# Nanobody variants against a putative zinc ribbon domain-containing protein

Our target is a putative zinc ribbon domain-containing protein: MDQTTKQMCESCGMPTDDKTSSKFDTRYCIYCQDQNTRVLKSKKEVREGSIQAAMRLMNKSRKEAEKMADEMMSKLPRWQTQKRIS

Our starting nanobody, numbered sequentially along its chain, is: EVQLVESGGGLVQPGGSLTLSCAASGFTSGWYIDAWYRQAPGKKRELVAGINQFDVTGYMDSVKGRFTISRDNAKNSVYLQMNSLRAEDTAVYYCARILYYIHDWGNYKISWGQGTLVTVSS

Co-folded model of the target and the binder:
Amino acid sequence: MDQTTKQMCESCGMPTDDKTSSKFDTRYCIYCQDQNTRVLKSKKEVREGSIQAAMRLMNKSRKEAEKMADEMMSKLPRWQTQKRIS
Amino acid sequence: EVQLVESGGGLVQPGGSLTLSCAASGFTSGWYIDAWYRQAPGKKRELVAGINQFDVTGYMDSVKGRFTISRDNAKNSVYLQMNSLRAEDTAVYYCARILYYIHDWGNYKISWGQGTLVTVSS
Repeated sequence: MDQTTKQMCESCGMPTDDKTSSKFDTRYCIYCQDQNTRVLKSKKEVREGSIQAAMRLMNKSRKEAEKMADEMMSKLPRWQTQKRIS
Repeated sequence: EVQLVESGGGLVQPGGSLTLSCAASGFTSGWYIDAWYRQAPGKKRELVAGINQFDVTGYMDSVKGRFTISRDNAKNSVYLQMNSLRAEDTAVYYCARILYYIHDWGNYKISWGQGTLVTVSS
């Protein structure tokens, strides 16, 4: 496996390799797409996980963690199509 | 596995400044936070500052406005600029890398450096 691979989970932003990419859809990691049911975690679930990590591991207030999560997720391909709503 | 080596500790007077450096070697896949922790005598090790892969920073309340964490990705290095130092900042400072997954954030793992002593005293 090429260590310089720049693939990331398009849902949560985690860098991925062949072992951590979903076997059903390589755009997502095995933690975002359940490898038994093929169900993707919801936006709410991904957002909450990011919020909790920021609060516990980076000492952010919930308000700060929410801003961080929203900004990070807005840059990921899974979440960028909302502007085309008509 | 990542290896972390701190430097820059020493003796400084109250109100002074000091820059800590942490050189990381090795590769990390997954989400990680580079962080500084400190441990004063008789106290638990506590998170001082962290910076994630996207350069978002976090600080403990008592150091906000005085300390700045930064990263140089080309050098695989992390820095802690400490200004307006106080006697209560005296501690052994540890560089750390926290490996985690946001979907299982409570099951994180930390790689530690050896520590560098900072003494703030007249």

Every structure and outcome here is a computed prediction, untested by experiment.

## 1. Binder position 105

We begin with glutamine in place of Trp105, in the binder's CDR3 loop. Predicted affinity is essentially unchanged. Tryptophan lies against the target's helical Gln52, Ala53 and Arg56, while glutamine reaches only Gln52. Either the large ring is dispensable or new contacts elsewhere compensate. The start remains the running best.

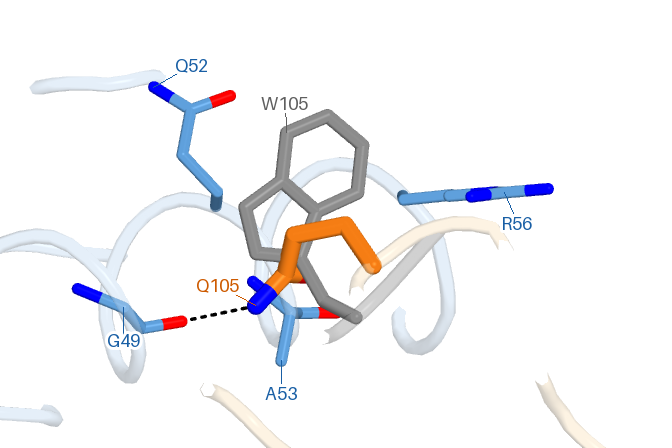
Glutamine (orange) replaces Trp105 (gray) beside target Gln52, Ala53 and Arg56 (blue). Dashes in these pictures mark polar contacts in a single prediction; a bond that most other predictions lack is treated as absent in the text.

## 2. Binder positions 52 and 54

In CDR2, we have methionine in place of Asn52 and leucine in place of Phe54. The predicted effect is strongly positive. Asparagine touches only target Met58, and methionine adds Ala53 and Ala54. Where phenylalanine grazes target Gly13, leucine nestles among Met8, Met72, Lys75 and Leu76, its backbone hydrogen-bonding to Lys75.

Better hydrophobic packing is a plausible reason, though the pose also shifts and we cannot divide the credit. Both mutations enter the running best.

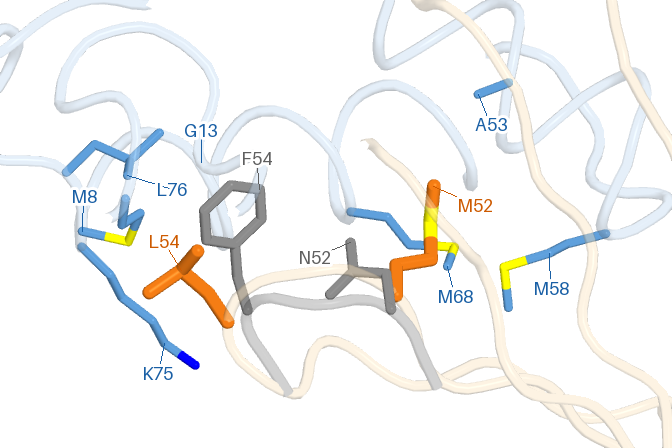
Methionine replaces Asn52 and leucine replaces Phe54 near target Met8, Met58 and Lys75, with the old binder overlaid on the new pose.

## 3. Binder position 102

Now take tyrosine in place of Ile102, in CDR3. Predicted affinity is higher. Isoleucine touches target Val46 and Gly49, and tyrosine keeps only Gly49. Nearby, binder Trp105 gains target Ala53, while binder His103 loses target Lys41. These contacts don't explain the gain, but the mutation carries forward.

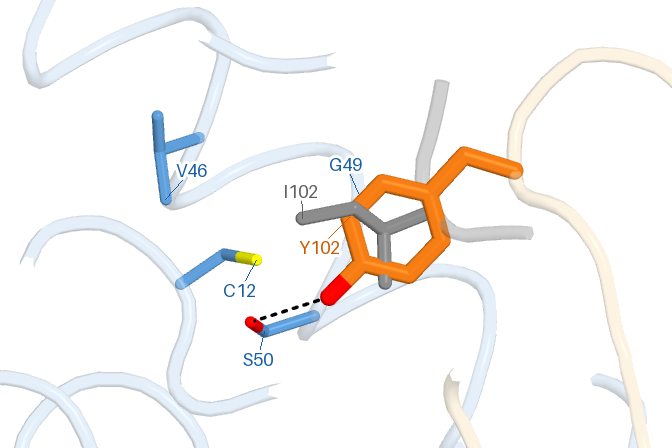
Tyrosine replaces Ile102 near target Val46 and Gly49.

## 4. Binder positions 27 and 56

With aspartate in place of Phe27 and asparagine in place of Val56, predicted affinity is much lower. In CDR1, aspartate loses the ring's contact with target Lys6. In CDR2, valine covers target Met68, Glu71 and Met72, but asparagine retains only Met68, and the pose moves. Both mutations trade nonpolar surface for polar groups, so either could be responsible.

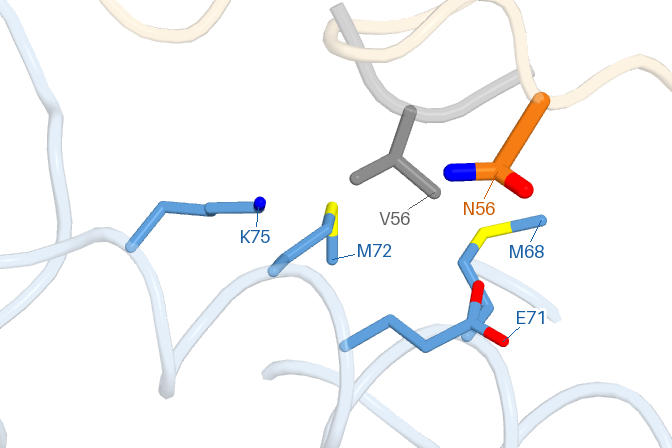
Asparagine replaces Val56 near target Met68, Glu71 and Met72.

## 5. Binder positions 29 and 50

This design has tyrosine in place of Ser29 and leucine in place of Gly50. The predicted effect is strongly negative. Originally, CDR1's serine skims the target loop around Pro15, and CDR2's glycine brushes target Met58. The larger side chains may lack room, but the new complex is too uncertain to tell us.

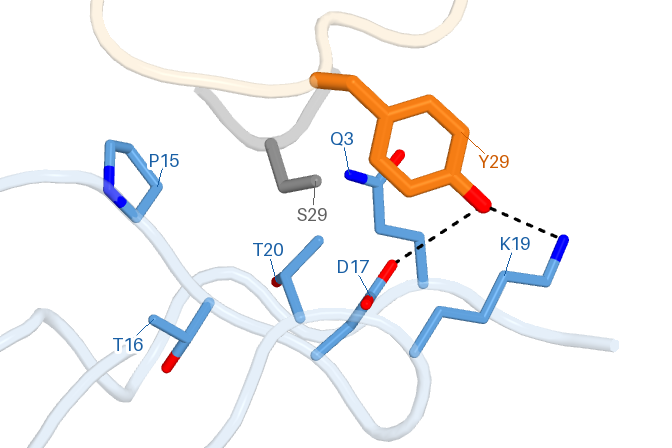
Tyrosine replaces Ser29, shown with target Pro15, Asp17 and Thr20.

## 6. Binder positions 32 and 58

What about leucine in place of Tyr32 and glutamine in place of Gly58? Predicted affinity is far lower. In the running best, the tyrosine rests on target Pro15, and the glycine sits lightly against target Met58, Lys60 and Met68. The variant cannot be placed reliably, so lost packing and crowding are only guesses.

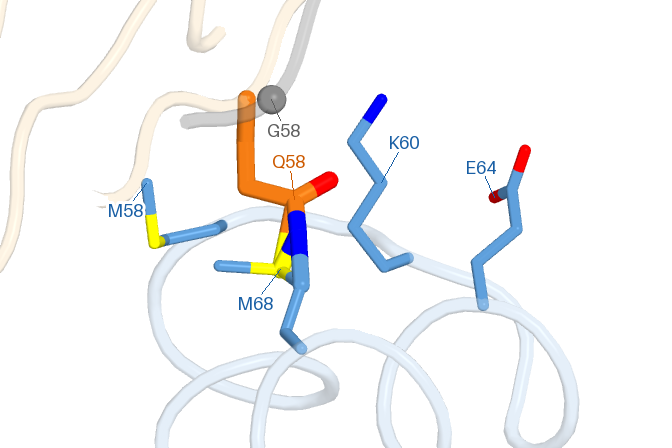
Glutamine replaces Gly58, shown with target Met58, Lys60 and Met68.

## 7. Binder position 30

Phenylalanine in place of Gly30, in CDR1, has a neutral predicted effect. The hydrogen bond to target Pro15 survives, understandably, since it joins the two backbones. The ring adds contact with target Tyr31, to no apparent benefit. We keep glycine.

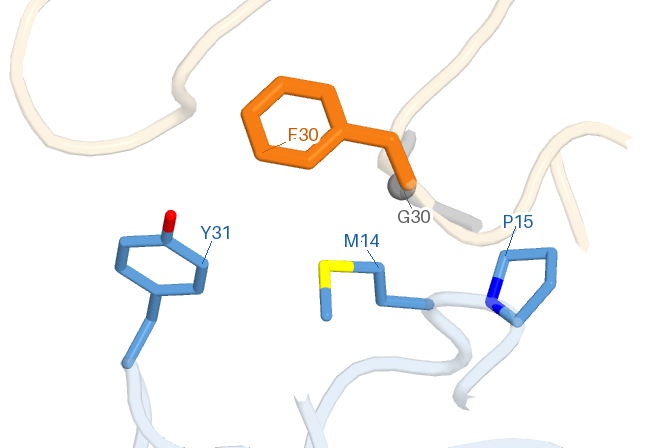
Phenylalanine replaces Gly30 near target Pro15 and Tyr31.

## 8. Binder positions 31 and 105

Consider asparagine in place of Trp31 and valine in place of Trp105. The predicted effect is positive. Binder Trp31 lies against target Cys12, Met14 and Tyr31, whereas asparagine hydrogen-bonds to the Cys12 backbone. Valine retains target Gln52, Ala53 and Arg56 and adds Leu57. Binder Gln53 also gains a bond to the backbone of target Gly13.

Smaller side chains may let the loops settle closer, though either mutation could supply the gain. Both join the running best.

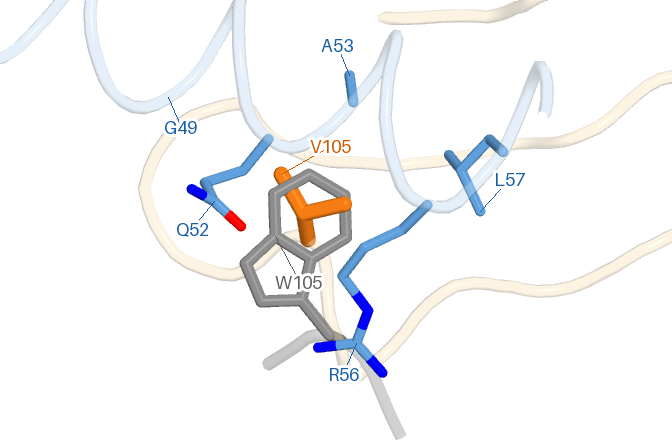
Valine replaces Trp105 near target Gln52, Ala53, Arg56 and Leu57.

## 9. Binder positions 30 and 32

With tryptophan in place of Gly30 and methionine in place of Tyr32, predicted affinity is lower. Target Pro15 loses its packing against the tyrosine and its hydrogen bonds to binder residues 29 and 30. Tryptophan only brushes the loop, and methionine finds no stable partner, suggesting a looser CDR1.

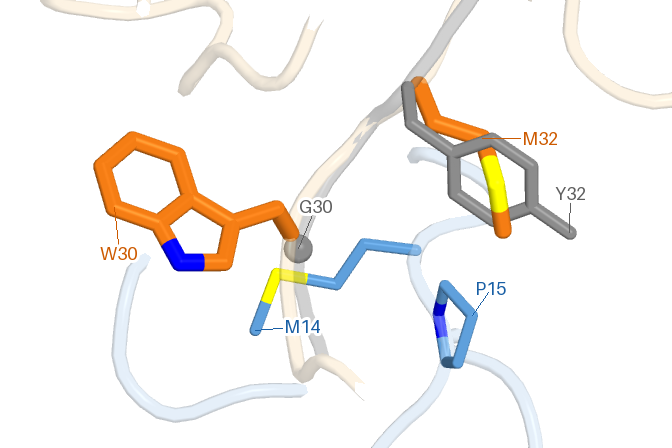
Tryptophan replaces Gly30 and methionine replaces Tyr32 near target Met14 and Pro15.

## 10. Binder position 30

Next comes methionine in place of Gly30. Predicted affinity holds about level. The backbone bond to target Pro15 disappears, and methionine merely skims Met14 and Pro15. Binder Phe27 and Ser29 gain packing with target Asp17 and Thr20, respectively, which may compensate. Glycine stays.

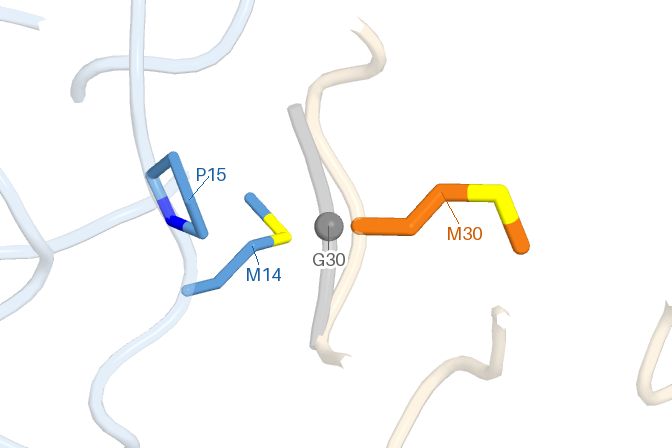
Methionine replaces Gly30 near target Met14 and Pro15.

## 11. Binder positions 31 and 59

Here we have phenylalanine in place of Asn31 and tryptophan in place of Tyr59. The predicted effect is sharply negative. Phenylalanine exchanges the hydrogen bond to target Cys12 for packing on Cys12 and Met14, and binder Ser29 and Gln53 lose their bonds to the target backbone.

In CDR2, position 59 keeps its backbone bond to target Lys60. The lost bonds are therefore a likely cause, but we cannot rule out the tryptophan.

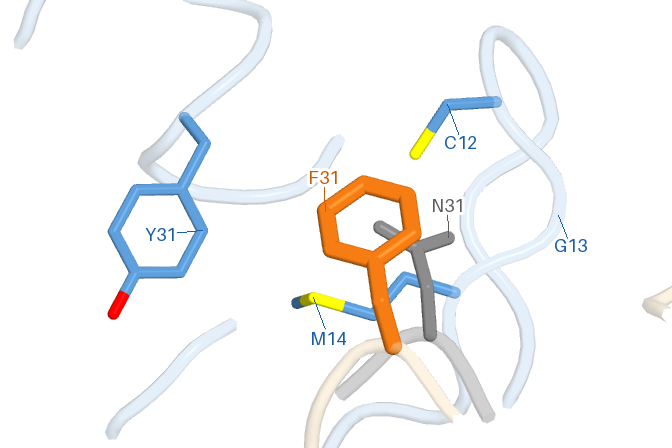
Phenylalanine replaces Asn31 near target Cys12 and Met14.

## 12. Binder positions 27 and 105

Asparagine in place of Phe27, together with tyrosine in place of Val105, gives much lower predicted affinity. Asparagine loses the ring's contacts with target Gln3, Lys6, Pro15 and Thr16. Tyrosine reaches target Gly49 but leaves Ala53 and Leu57. Binder Ser29 and Asn31 also lose their hydrogen bonds, so both CDR1 and CDR3 may suffer.

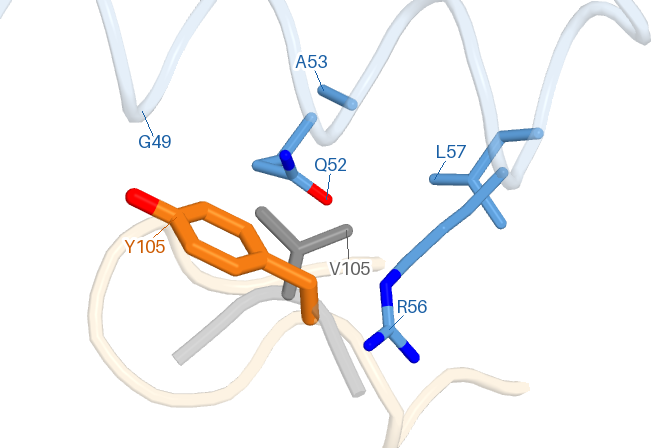
Tyrosine replaces Val105 near target Gly49, Ala53 and Leu57.

## 13. Binder positions 98 and 101

Within CDR3, take leucine in place of Ile98 and valine in place of Tyr101. The predicted effect is negative. Leucine preserves the contact with target Leu57. Tyrosine spans target Met14 and Tyr31, while valine touches only Tyr31. That shorter reach may matter, although leucine's different branching could too.

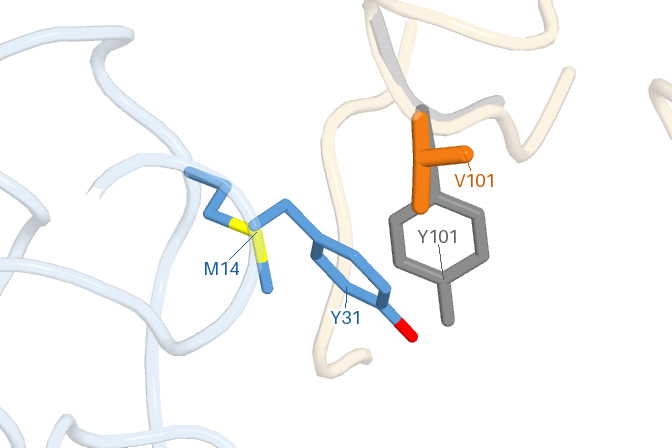
Valine replaces Tyr101 near target Met14 and Tyr31.

## 14. Binder position 100

With phenylalanine in place of Tyr100, predicted affinity is lower. Both rings sit on target Ala53 and Leu57, so the local contacts don't show why the hydroxyl matters. The effect may be indirect: among other rearrangements, binder Asn31 loses its bond to target Cys12.

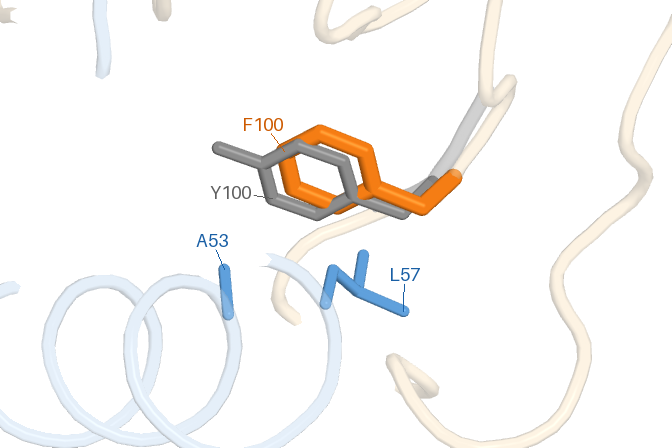
Phenylalanine replaces Tyr100 near target Ala53 and Leu57.

## 15. Binder positions 26 and 108

This design puts isoleucine in place of Gly26 and phenylalanine in place of Tyr108. Its predicted effect is negative. Position 26 loses a faint contact with target Gln3, while position 108 still meets target Leu57. Binder Asn31 loses its bond to target Cys12, and binder Tyr32 leaves target Pro15. Either mutation might be unsettling CDR1.

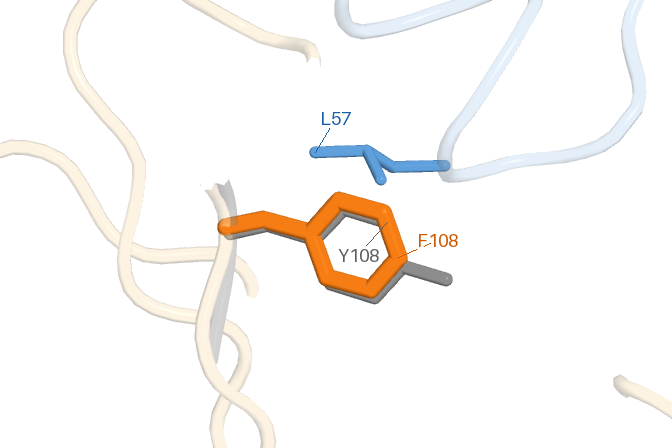
Phenylalanine replaces Tyr108 near target Leu57.

## 16. Binder positions 28 and 56

How about glutamine in place of Thr28 and threonine in place of Val56? Predicted affinity is about the same. Position 28 grazes target Pro15 either way. Threonine keeps target Met68 and Glu71, and binder Met52 picks up the lost Met72 contact. Threonine's valine-like branching, which asparagine lacks, may explain the tolerance. The running best stands.

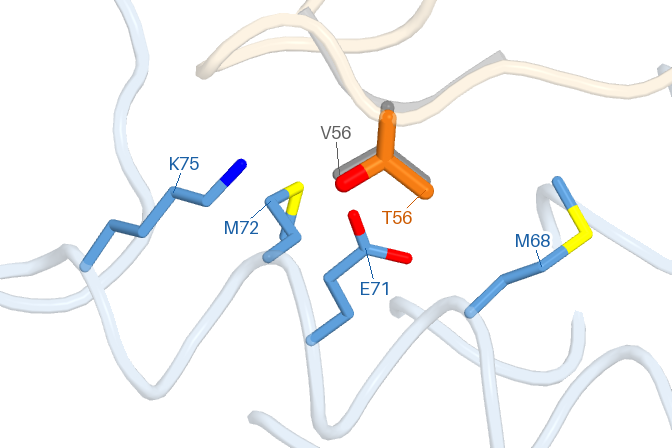
Threonine replaces Val56 near target Met68, Glu71 and Met72.

## 17. Binder position 100

For arginine in place of Tyr100, the predicted effect is strongly negative. The packing on target Ala53 and Leu57 vanishes, and arginine makes no lasting contact. The pose shifts, and binder Ser29 loses both hydrogen bonds. A flexible, charged side chain seems poorly suited to this nonpolar patch.

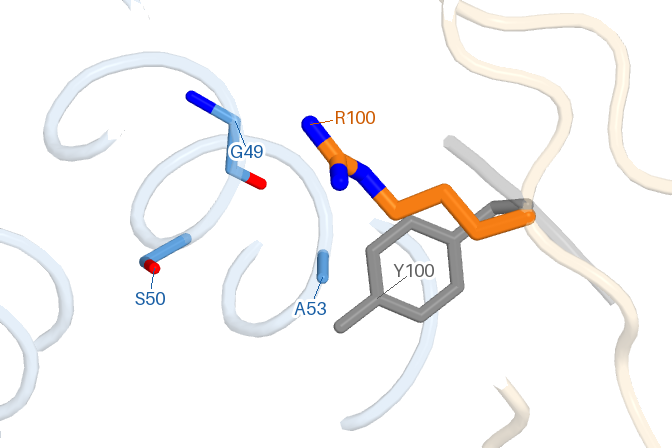
Arginine replaces Tyr100, shown with target Gly49, Ser50 and Ala53 and the old binder overlaid on the new pose.

## 18. Binder positions 29 and 100

Consider leucine in place of Ser29 and serine in place of Tyr100. Predicted affinity comes out far lower. Leucine has no hydroxyl, loses the bonds to target Pro15 and Thr20, and only brushes Asp17. Serine at 100 appears too short to reach target Ala53 and Leu57. Either loss could be costly.

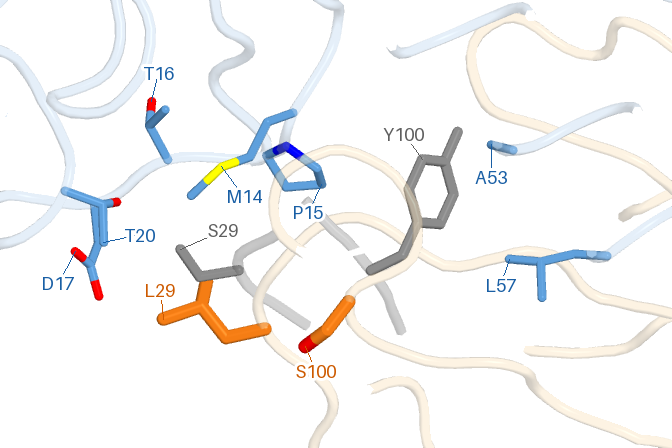
Leucine replaces Ser29 and serine replaces Tyr100, shown with target Pro15, Thr20, Ala53 and Leu57.

## 19. Binder positions 54 and 100

Now we have methionine in place of Leu54 and leucine in place of Tyr100. The predicted effect is heavily negative. Methionine preserves the contacts at 54, but leucine at 100 keeps target Leu57 and loses Ala53. Binder Ser29 and Asn31 also lose their hydrogen bonds. Position 100 is the likelier cause, though this pair doesn't isolate it.

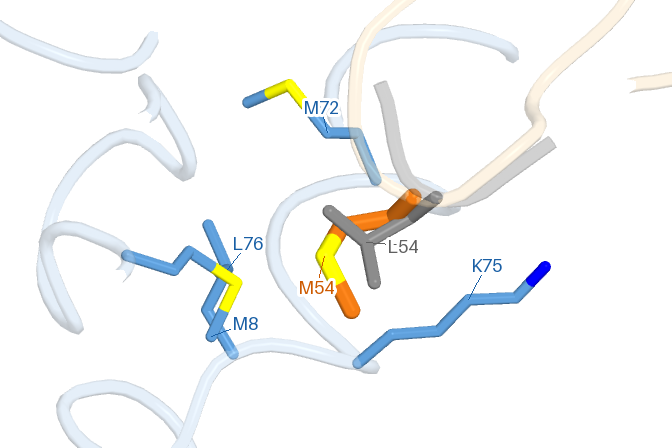
Methionine replaces Leu54 near target Met8, Met72, Lys75 and Leu76.

## What this target wants

Design 8 ranks highest, with predicted affinity far above the start. It carries Asn31, Met52, Leu54, Tyr102 and Val105: EVQLVESGGGLVQPGGSLTLSCAASGFTSGNYIDAWYRQAPGKKRELVAGIMQLDVTGYMDSVKGRFTISRDNAKNSVYLQMNSLRAEDTAVYYCARILYYYHDVGNYKISWGQGTLVTVSS

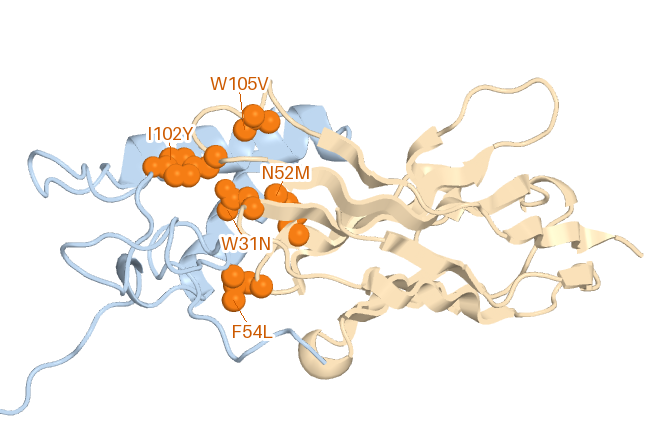
The final complex shows the target in pale blue, the binder in pale orange and side chains changed from the start as orange spheres.

The predictions favor hydrophobic cover for the target helix around Ala53, Leu57 and Met58, supplied by binder Ile33, Met52, Ile98, Tyr100, Val105 and Tyr108. Single mutations give the clearest preferences: tyrosine over phenylalanine or arginine at 100, and tyrosine over isoleucine at 102. In the final complex, binder Tyr102 reaches target Cys12, Tyr31 and Cys32, while binder Tyr101 spans target Met14 and Tyr31.

Around target Met72, the predictions favor leucine at binder position 54 and a small, branched residue at 56. Along the target loop from Cys12 to Thr20, they favor small hydrogen-bonding residues, binder Ser29 and Asn31, flanked by the rings of Phe27 and Tyr32. These preferences come from paired mutations and are less certain.

Binder positions 28 and 30 tolerate some variety. The predictions argue against replacing Tyr100 and, more tentatively, against polar residues at 27 or added bulk at 29, 31, 50 and 58.